# Nanobody variants against an Asp23/Gls24 family protein

The target is an Asp23/Gls24 family envelope stress response protein from Actinomycetota.

Target sequence: MKDDLKGEGVEISREAVATLAAQAASAVPGVAACQQKTVESITSRVKREFVHKGVKVEREDGSYRLSVYLRVCYGVNLPSLAYEVARKVKDYVEGLTEVAVDEVEVVIEDVEMPD

Starting nanobody, numbered sequentially rather than by an antibody scheme: EVQLVESGGGLVQAGGSLRLSCAASGFTFGDYAMGWYRQAPGKQRVVVASISSDGTTEGSNSVKGRFTISRDNAKNTVYLQMNSLKPEDTAVYYCAKLVLISYGGFFIKYIYWGQGTQVTVSS

The predicted pose of the binder on its target:
């Protein structure tokens, strides 16, 4: 019963969560890539960080906290795009995993130049 | 238009000092956090130090005690004082404007970059 569900689910779940979040983010018009380029930690002590496809996934007391790292197209409305990414990531992940997403951080770290 | 123009980079011997400046324009400077980042060849761009709009600072462990970030809101300028330089500090240093927004469980961070200034530390 419980043992049948336990073996592989947690690790696969976080990798799958990152994939779902990256898919949702990439579908928003104006997102050029979902990819972590910068290290934003003031310390190098982020030991438990799980990052996959440009999405950092943390699990806390039955819910997710997600960070999505983006490069965006030149000329987009950054506040509107960031909000739409955050909302779509939350809705998509919650809808498919049935696990709450308590926090979404959207980090816009680069703009793709038109030329 | 946001513009960030770094200056003060150059060649310096190990143990020496440099002061980087970043002249900012196109936004209300005092309302935003600022940062210094660096990128060594073949490596990711990493944060060196940041300073909030109220003047609170943080610095990375790799430069702790050697580099000091400061700002002069009257001059729209952010500085990085770099002391006790080592060859591993060689990199392009980028000034950054940091826009941090919170919406009830959503956190949004925009990073606007300057063009960078080269710092080379010889042994």
């Amino acid at each position: 019963m419980k043992d049948d569900l336990k073996g592989e689910g947690v690790e696969i779940s976080r990798e799958a969560v990152a994939t779902l979040a990256a898919q949702a983010a990439s579908a928003v018009p104006g997102v050029a890539a979902c990819q972590q380029k910068t290290v934003e930690s003031i310390t190098s002590r982020v030991k438990r960080e799980f990052v996959h496809k440009g999405v950092k996934v943390e699990r806390e007391d039955g819910s997710y906290r997600l960070s999505v790292y983006l490069r965006v197209c030149y000329g987009v409305n950054l506040p509107s795009l960031a909000y739409e990414v955050a909302r779509k990531v939350k809705d998509y992940v919650e809808g498919l995993t049935e696990v709450a997403v308590d926090e979404v951080e959207v980090v816009i770290e680069d703009v793709e130049m038109p030329d | 238009e946001v513009q960030l123009v770094e200056s003060g980079g150059g060649l310096v011997q190990a143990g020496g000092s440099l002061r980087l400046s970043c002249a900012a324009s196109g936004f209300t400077f005092g309302d935003y956090a600022m940062g210094w980042y660096r990128q060594a060849p073949g490596k990711q761009r990493v944060v060196v130090a940041s300073i909030s709009s109220d003047g609170t600072t943080e610095g990375s462990n790799s430069v702790k005690g050697r580099f000091t970030i400061s700002r002069d809101n009257a001059k729209n300028t952010v500085y990085l004082q770099m002391n006790s330089l080592k060859p591993e500090d060689t990199a392009v240093y980028y000034c950054a404007k940091l826009v941090l927004i919170s919406y009830g469980g959503f956190f949004i961070k925009y990073i606007y970059w300057g063009q960078g200034t080269q710092v080379t530390v010889s042994s």

Nothing here is measured in a lab: the structures are predicted, and each outcome is judged by a computed score for the interface.

## The CDR3 strand and its neighbours

Round 1 makes the swap K109I in CDR3. Binder Lys109 forms a salt bridge with target Glu40, rests against Val107, and makes backbone hydrogen bonds with Val106 and Ile108. The variant scores below the start, which remains the current lead. No reliable pose emerges, so the lost salt bridge is only a plausible cause, and only in this sequence background.

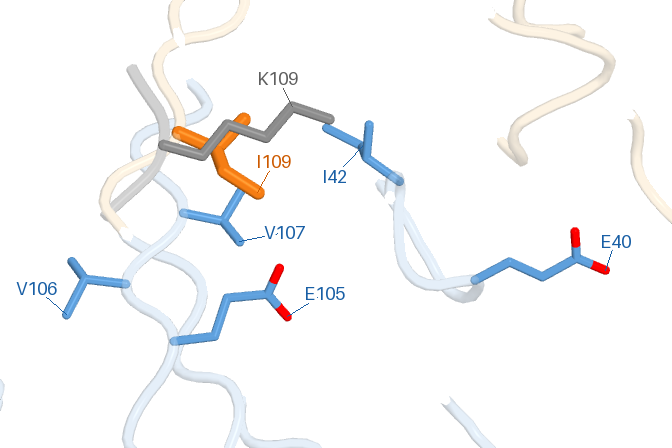
K109I, with the old side chain gray, the new one orange, and target residues including Glu40 and Val107 blue. Only one of the repeated predictions is pictured each time, with dashes for its possible hydrogen bonds; a bond that most other predictions lack is treated as absent in the text.

Round 2 combines E58P/Y103R/Y110R. Binder Glu58, in CDR2, touches target Ile42, and binder Tyr103 touches target Tyr83. Binder Tyr110 lies against target Leu78, Ala82 and Ile108, and hydrogen-bonds to the Leu78 backbone. By the score, the combination is inferior to the current lead. Its placement is uncertain, and no single swap can be blamed.

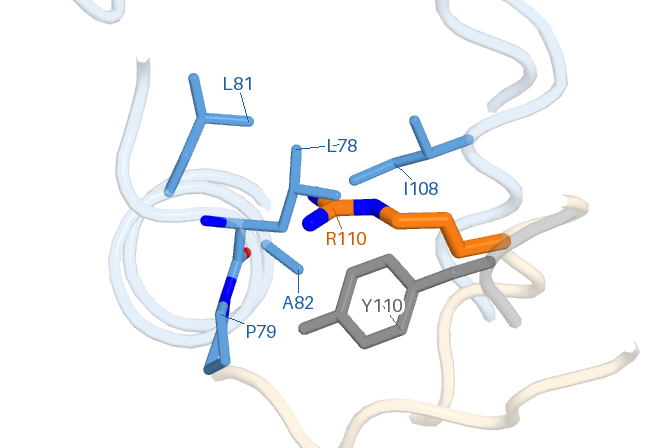
Y110R laid onto the earlier design's pose, near target Leu78, Ala82 and Ile108.

Round 3 tries K109L/I111A/Y112S. Binder Lys109 holds the salt bridge to target Glu40, Ile111 contacts target Val107 and Glu109 and the Ile108 backbone, and Tyr112 meets target Leu78. This variant scores below the current lead and has no dependable pose. Removing a charge while shortening two contacting side chains may strip too much from the strand.

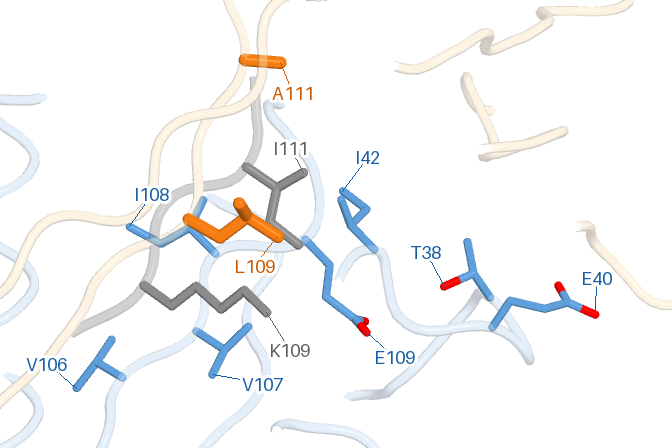
K109L and I111A near target Glu40, Val107 and Glu109.

Round 4 tests F107L. Binder Phe107 lies across target Glu103 and Glu105, with backbone hydrogen bonds to Val104 and Val106. The swap scores above the start and becomes the current lead. Leu107 keeps the same contacts, so they do not explain the gain, but the strand pairing evidently needs no aromatic ring here.

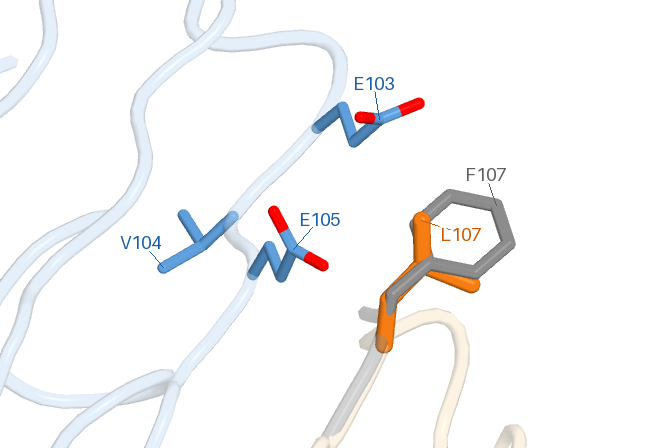
F107L beside target Glu103, Val104 and Glu105.

## CDR3 between the target's helix and strand

Round 5 introduces F106W/Y110V/Y112V. Binder Phe106 nestles among target helix residues Tyr83, Ala86, Arg87 and Lys90 and strand residue Val104. Binder Tyr110 contacts target Leu78 and Ile108, while Tyr112 has no consistent partner in this model. The result falls far below the current lead, with no trustworthy pose. Tryptophan may crowd its site, or the valines may be too short, but these effects cannot be separated.

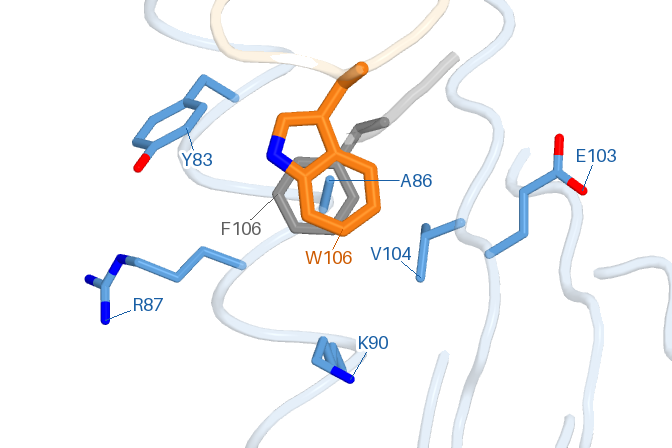
F106W among target Tyr83, Ala86, Arg87 and Lys90.

Round 6 makes G105P, at a binder glycine with no lasting target contact in the current lead. The variant is superior by the score and is carried forward. Pro105 makes a backbone hydrogen bond with target Val104, while binder Tyr103 slips away from target Tyr83. Proline restricts backbone motion, which may hold the loop in a shape suited to strand pairing.

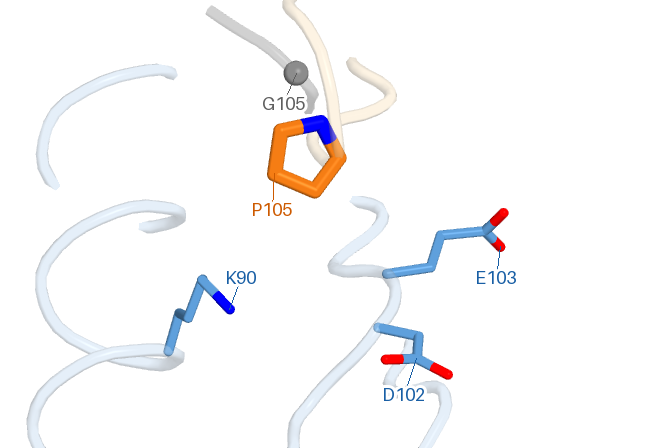
G105P near target Lys90, Asp102 and Glu103.

Round 7 applies Y103F/F106E/K109S. Binder Tyr103 only grazes target Tyr83, Phe106 sits against the target helix, and Lys109 pairs with target Glu40. The variant scores far below the current lead and cannot be placed with confidence. A carboxylate probably suits the phenyl ring's site poorly, though the other swaps may contribute.

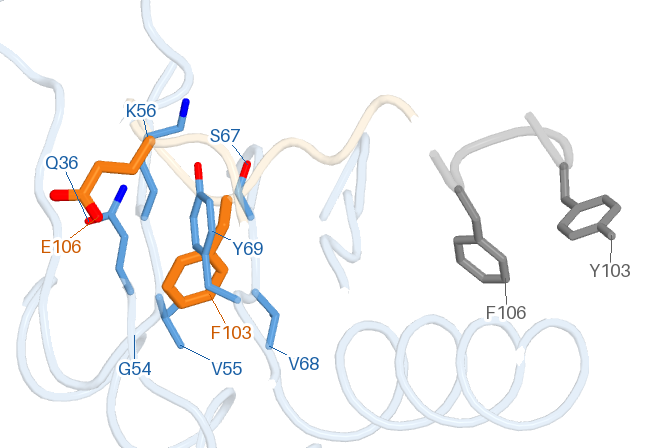
F106E and Y103F laid onto the earlier design's pose, with target Gln36, Lys56 and Tyr69 among the residues drawn.

Round 8 makes L107F/K109I/Y110I. Binder Leu107 contacts target Glu103 and Glu105, Lys109 contacts target Glu40 and Val107, and Tyr110 contacts target Leu78 and Ile108. Together the swaps score above the current lead, and all three are kept.

The restored Phe107 also reaches target Arg45. Ile109 gives up the salt bridge but lies against target Glu105 and Val107, with its backbone bonds intact. Ile110 loses the hydrogen bond to target Leu78 and adds contact with Pro79. Elsewhere, binder Ile101 meets target Pro79 and binder Tyr103 and Ile108 meet target Tyr83, while framework Tyr37 and Val47 lose their bonds to target Glu40 and Val39.

Isoleucine favors strand geometry, and broader nonpolar contact may outweigh the lost polar bonds. Context seems to matter, since K109I alone lowers the score in round 1 and L107F undoes an earlier gain.

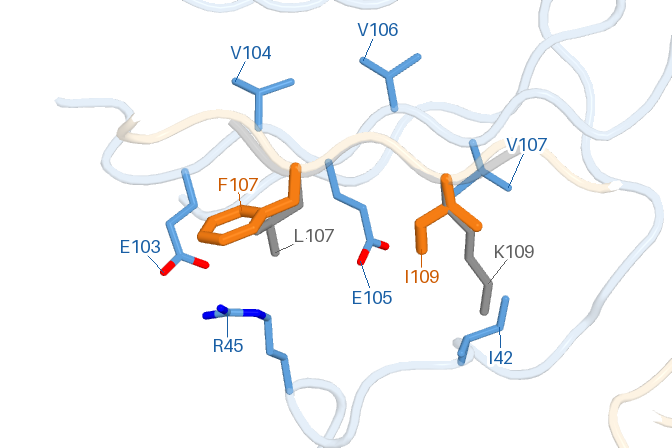
K109I and L107F beside target Arg45, Glu103, Glu105 and Val107.

Round 9 tests F106T alone. Binder Phe106 touches target Tyr83, Ala86, Arg87, Lys90 and Val104. By the score, the swap is far inferior to the current lead. Thr106 reaches only Ala86, suggesting that this site needs a larger nonpolar side chain to span neighbouring turns of the helix.

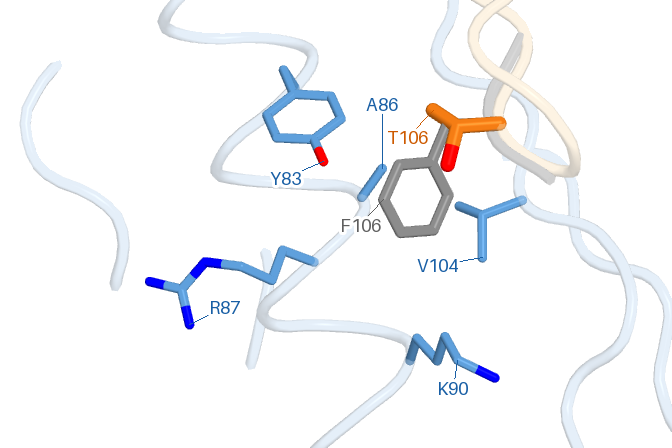
F106T facing target Tyr83, Ala86, Arg87, Lys90 and Val104.

## The rim of the interface

Round 10 places E58W in CDR2, where binder Glu58 just brushes target Ile42. It scores below the current lead. Trp58 finds no stable partner on the target, so the large ring seems to add no useful contact, although that does not fully explain the drop.

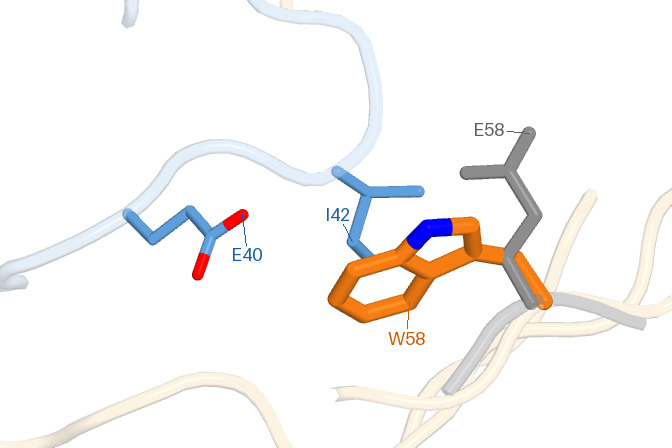
E58W near target Glu40 and Ile42.

Round 11 makes Y112F, removing the hydroxyl from a binder ring that leans on target Leu78. The variant scores above the current lead and replaces it. Phe112 keeps that contact, and hydrogen bonds return between binder Tyr37 and target Glu40 and between the backbones of binder Val47 and target Val39. A less polar ring may suit the leucine and let the framework settle against the target loop.

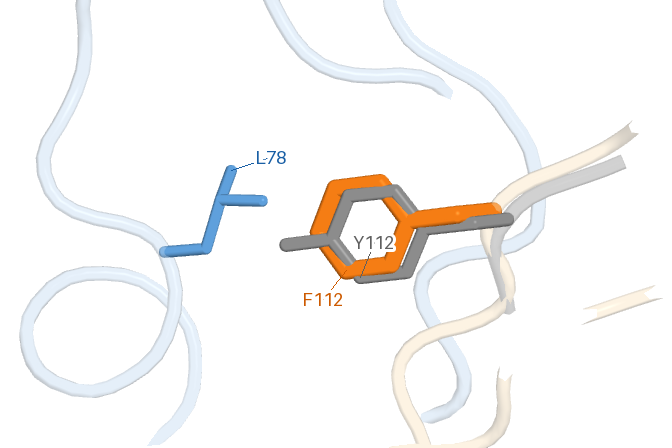
Y112F next to target Leu78.

Round 12 tries Y103R, where binder Tyr103 rests on target Tyr83. The score is about level, and the current lead keeps its tyrosine. Arg103 also lies against Tyr83, and binder Tyr37 gains packing with target Glu40. This contact seems to accept either a ring or a long charged side chain.

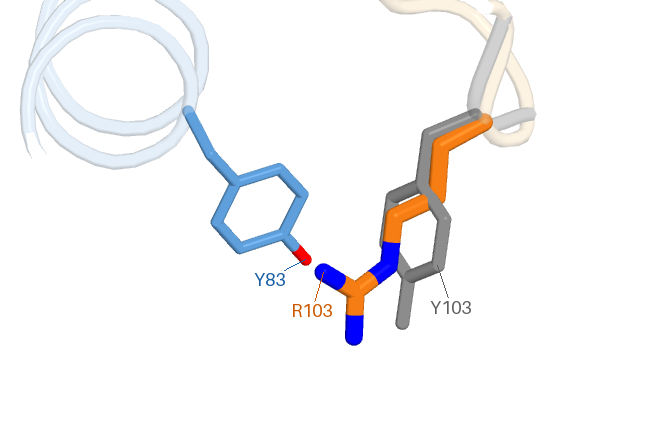
Y103R next to target Tyr83.

## Side chains along the paired strands

Round 13 makes F107N. Binder Phe107 covers target Arg45, Glu103 and Glu105. The swap is inferior to the current lead by the score. Asn107 preserves the backbone bonds but, of those three partners, retains only Glu105, and framework contacts with the target loop rearrange. A short polar side chain probably covers this surface less well than phenylalanine or leucine.

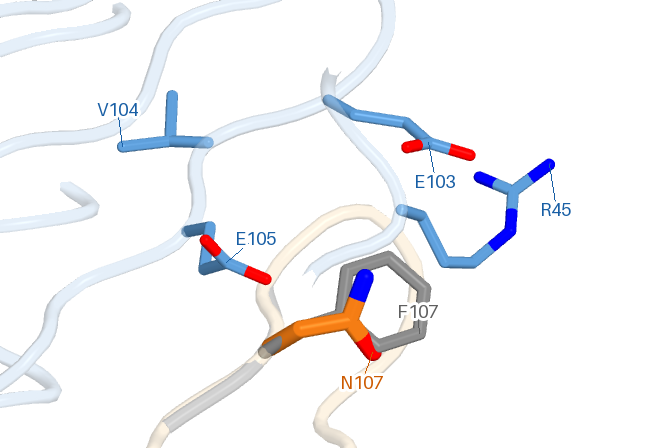
F107N beside target Arg45, Glu103 and Glu105.

Round 14 tests I109W. Binder Ile109 fits against target Thr43, Glu105 and Val107. The variant lands far below the current lead. Trp109 keeps these neighbours and adds hydrogen bonds to Glu105 and the Thr43 backbone, but binder Tyr37, Val46 and Val47 lose interactions with target Glu40 and Val39. The bulky ring may push the target loop away from the framework, at a cost the new bonds do not repay.

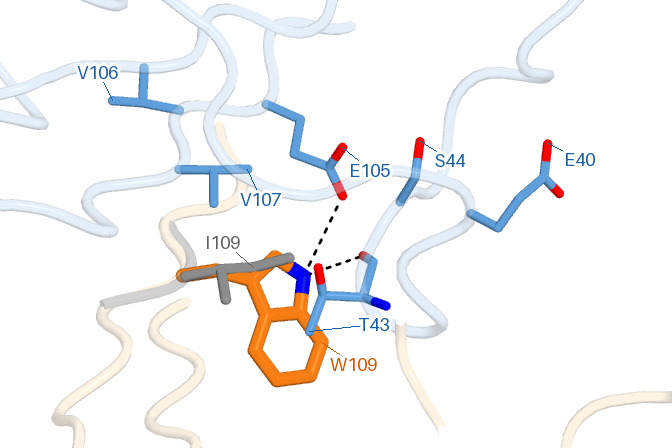
I109W among target Glu40, Thr43, Glu105 and Val107.

Round 15 combines L100S/F107R/I111Y. Binder Leu100 has no regular target partner, Phe107 covers target Arg45, Glu103 and Glu105, and Ile111 touches target Glu109. The set scores below the current lead. Ser100 remains unengaged, Arg107 forms a salt bridge with target Glu103 but leaves Arg45, and Tyr111 reaches target Val107 and hydrogen-bonds to Glu40. Binder Ile109 loses target Thr43. The added polar bonds bring no net benefit, and the responsible swap is unclear.

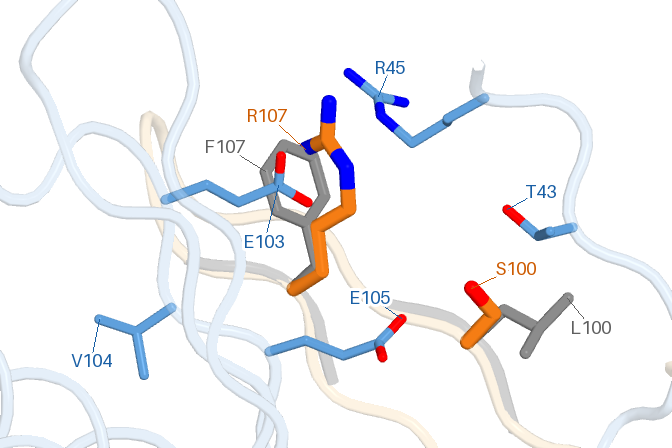
F107R and L100S, with target Thr43, Arg45, Glu103 and Glu105.

Round 16 applies F106L/F107R/I109Y. Binder Phe106 faces the target helix, Phe107 covers target Arg45, Glu103 and Glu105, and Ile109 meets target Thr43, Glu105 and Val107. By the score, this is far inferior to the current lead. Leu106 retains the helix contacts, Arg107 pairs with target Glu103, and Tyr109 hydrogen-bonds to target Glu105. However, the same framework interactions vanish as in round 14, and binder Arg45 approaches the similarly charged target Lys37. The parallel suggests that a large ring at 109 is partly responsible.

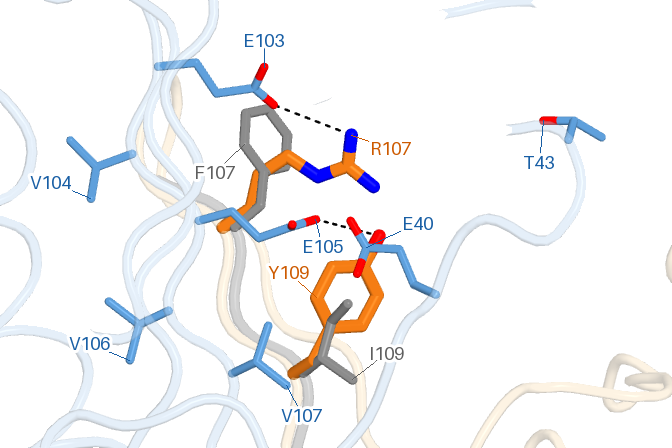
I109Y and F107R near target Glu40, Thr43, Glu103 and Glu105.

Round 17 introduces P105K/F106D/F107D. Binder Pro105 bonds to the backbone of target Val104, Phe106 sits on the helix, and Phe107 lies over target Arg45, Glu103 and Glu105. The variant scores far below the current lead, and its pose is unresolved. A likely reason is that two rings give way to negative charges beside an acidic strand, while the proline's restraint is also lost.

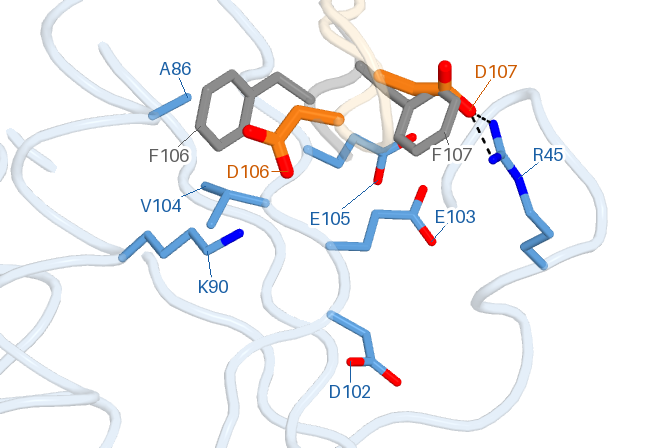
F107D and F106D near target Lys90, Asp102, Glu103 and Glu105.

Round 18 makes I111E. Binder Ile111 touches target Glu109 and pairs with the backbone of target Ile108. The score drops far below that of the current lead. Glu111 keeps the backbone bond but puts its charge close to Glu109, and binder Tyr37, Gln44 and Arg45 lose hydrogen bonds to the target loop. Repulsion between the carboxylates probably unsettles this end of the interface.

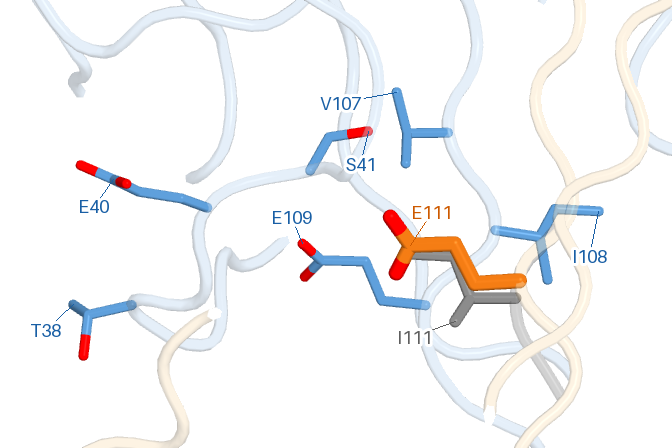
I111E near target Glu40, Val107, Ile108 and Glu109.

## The whole interface

The best design overall is the one from round 11. It carries G105P/K109I/Y110I/Y112F, scores far above the start, and has a confidently predicted interface.

Final sequence: EVQLVESGGGLVQAGGSLRLSCAASGFTFGDYAMGWYRQAPGKQRVVVASISSDGTTEGSNSVKGRFTISRDNAKNTVYLQMNSLKPEDTAVYYCAKLVLISYGPFFIIIIFWGQGTQVTVSS

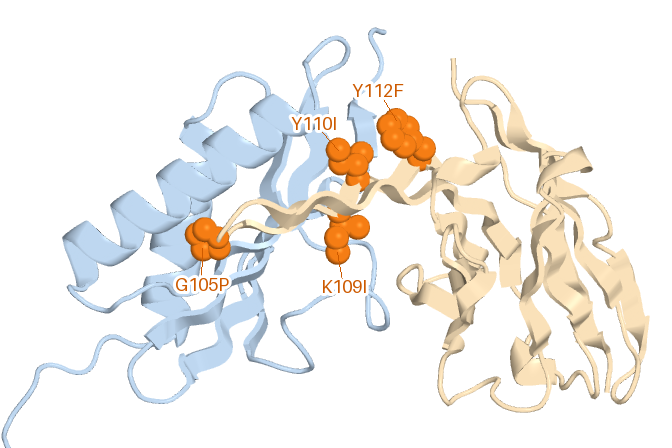
The final complex, with the target pale blue, the binder pale orange, and side chains that differ from the start as orange spheres.

The predictions favor a CDR3 that pairs its backbone with target Val104, Val106 and Ile108 and presents mostly nonpolar side chains, with proline at binder position 105 leading into the strand. Toward the target helix, they favor Phe106: every variant replacing it scores far lower, though only threonine is tested alone. Binder Ile110 and Phe112 cover the patch around target Leu78.

On the other face, binder position 107 suits leucine or phenylalanine, and 109 and 111 suit isoleucine, with Ile109 favored only alongside its companion swaps. Position 103 accepts tyrosine or arginine. The models also favor keeping binder Tyr37 and residues 44 to 47 against the target loop from Gln36 to Ile42.

The predictions argue against small or acidic residues at binder position 106, short polar ones at 107, large rings at 109, a negative charge at 111, and tryptophan at 58. An extra hydrogen bond or salt bridge is not expected to strengthen binding if it disturbs the surrounding fit.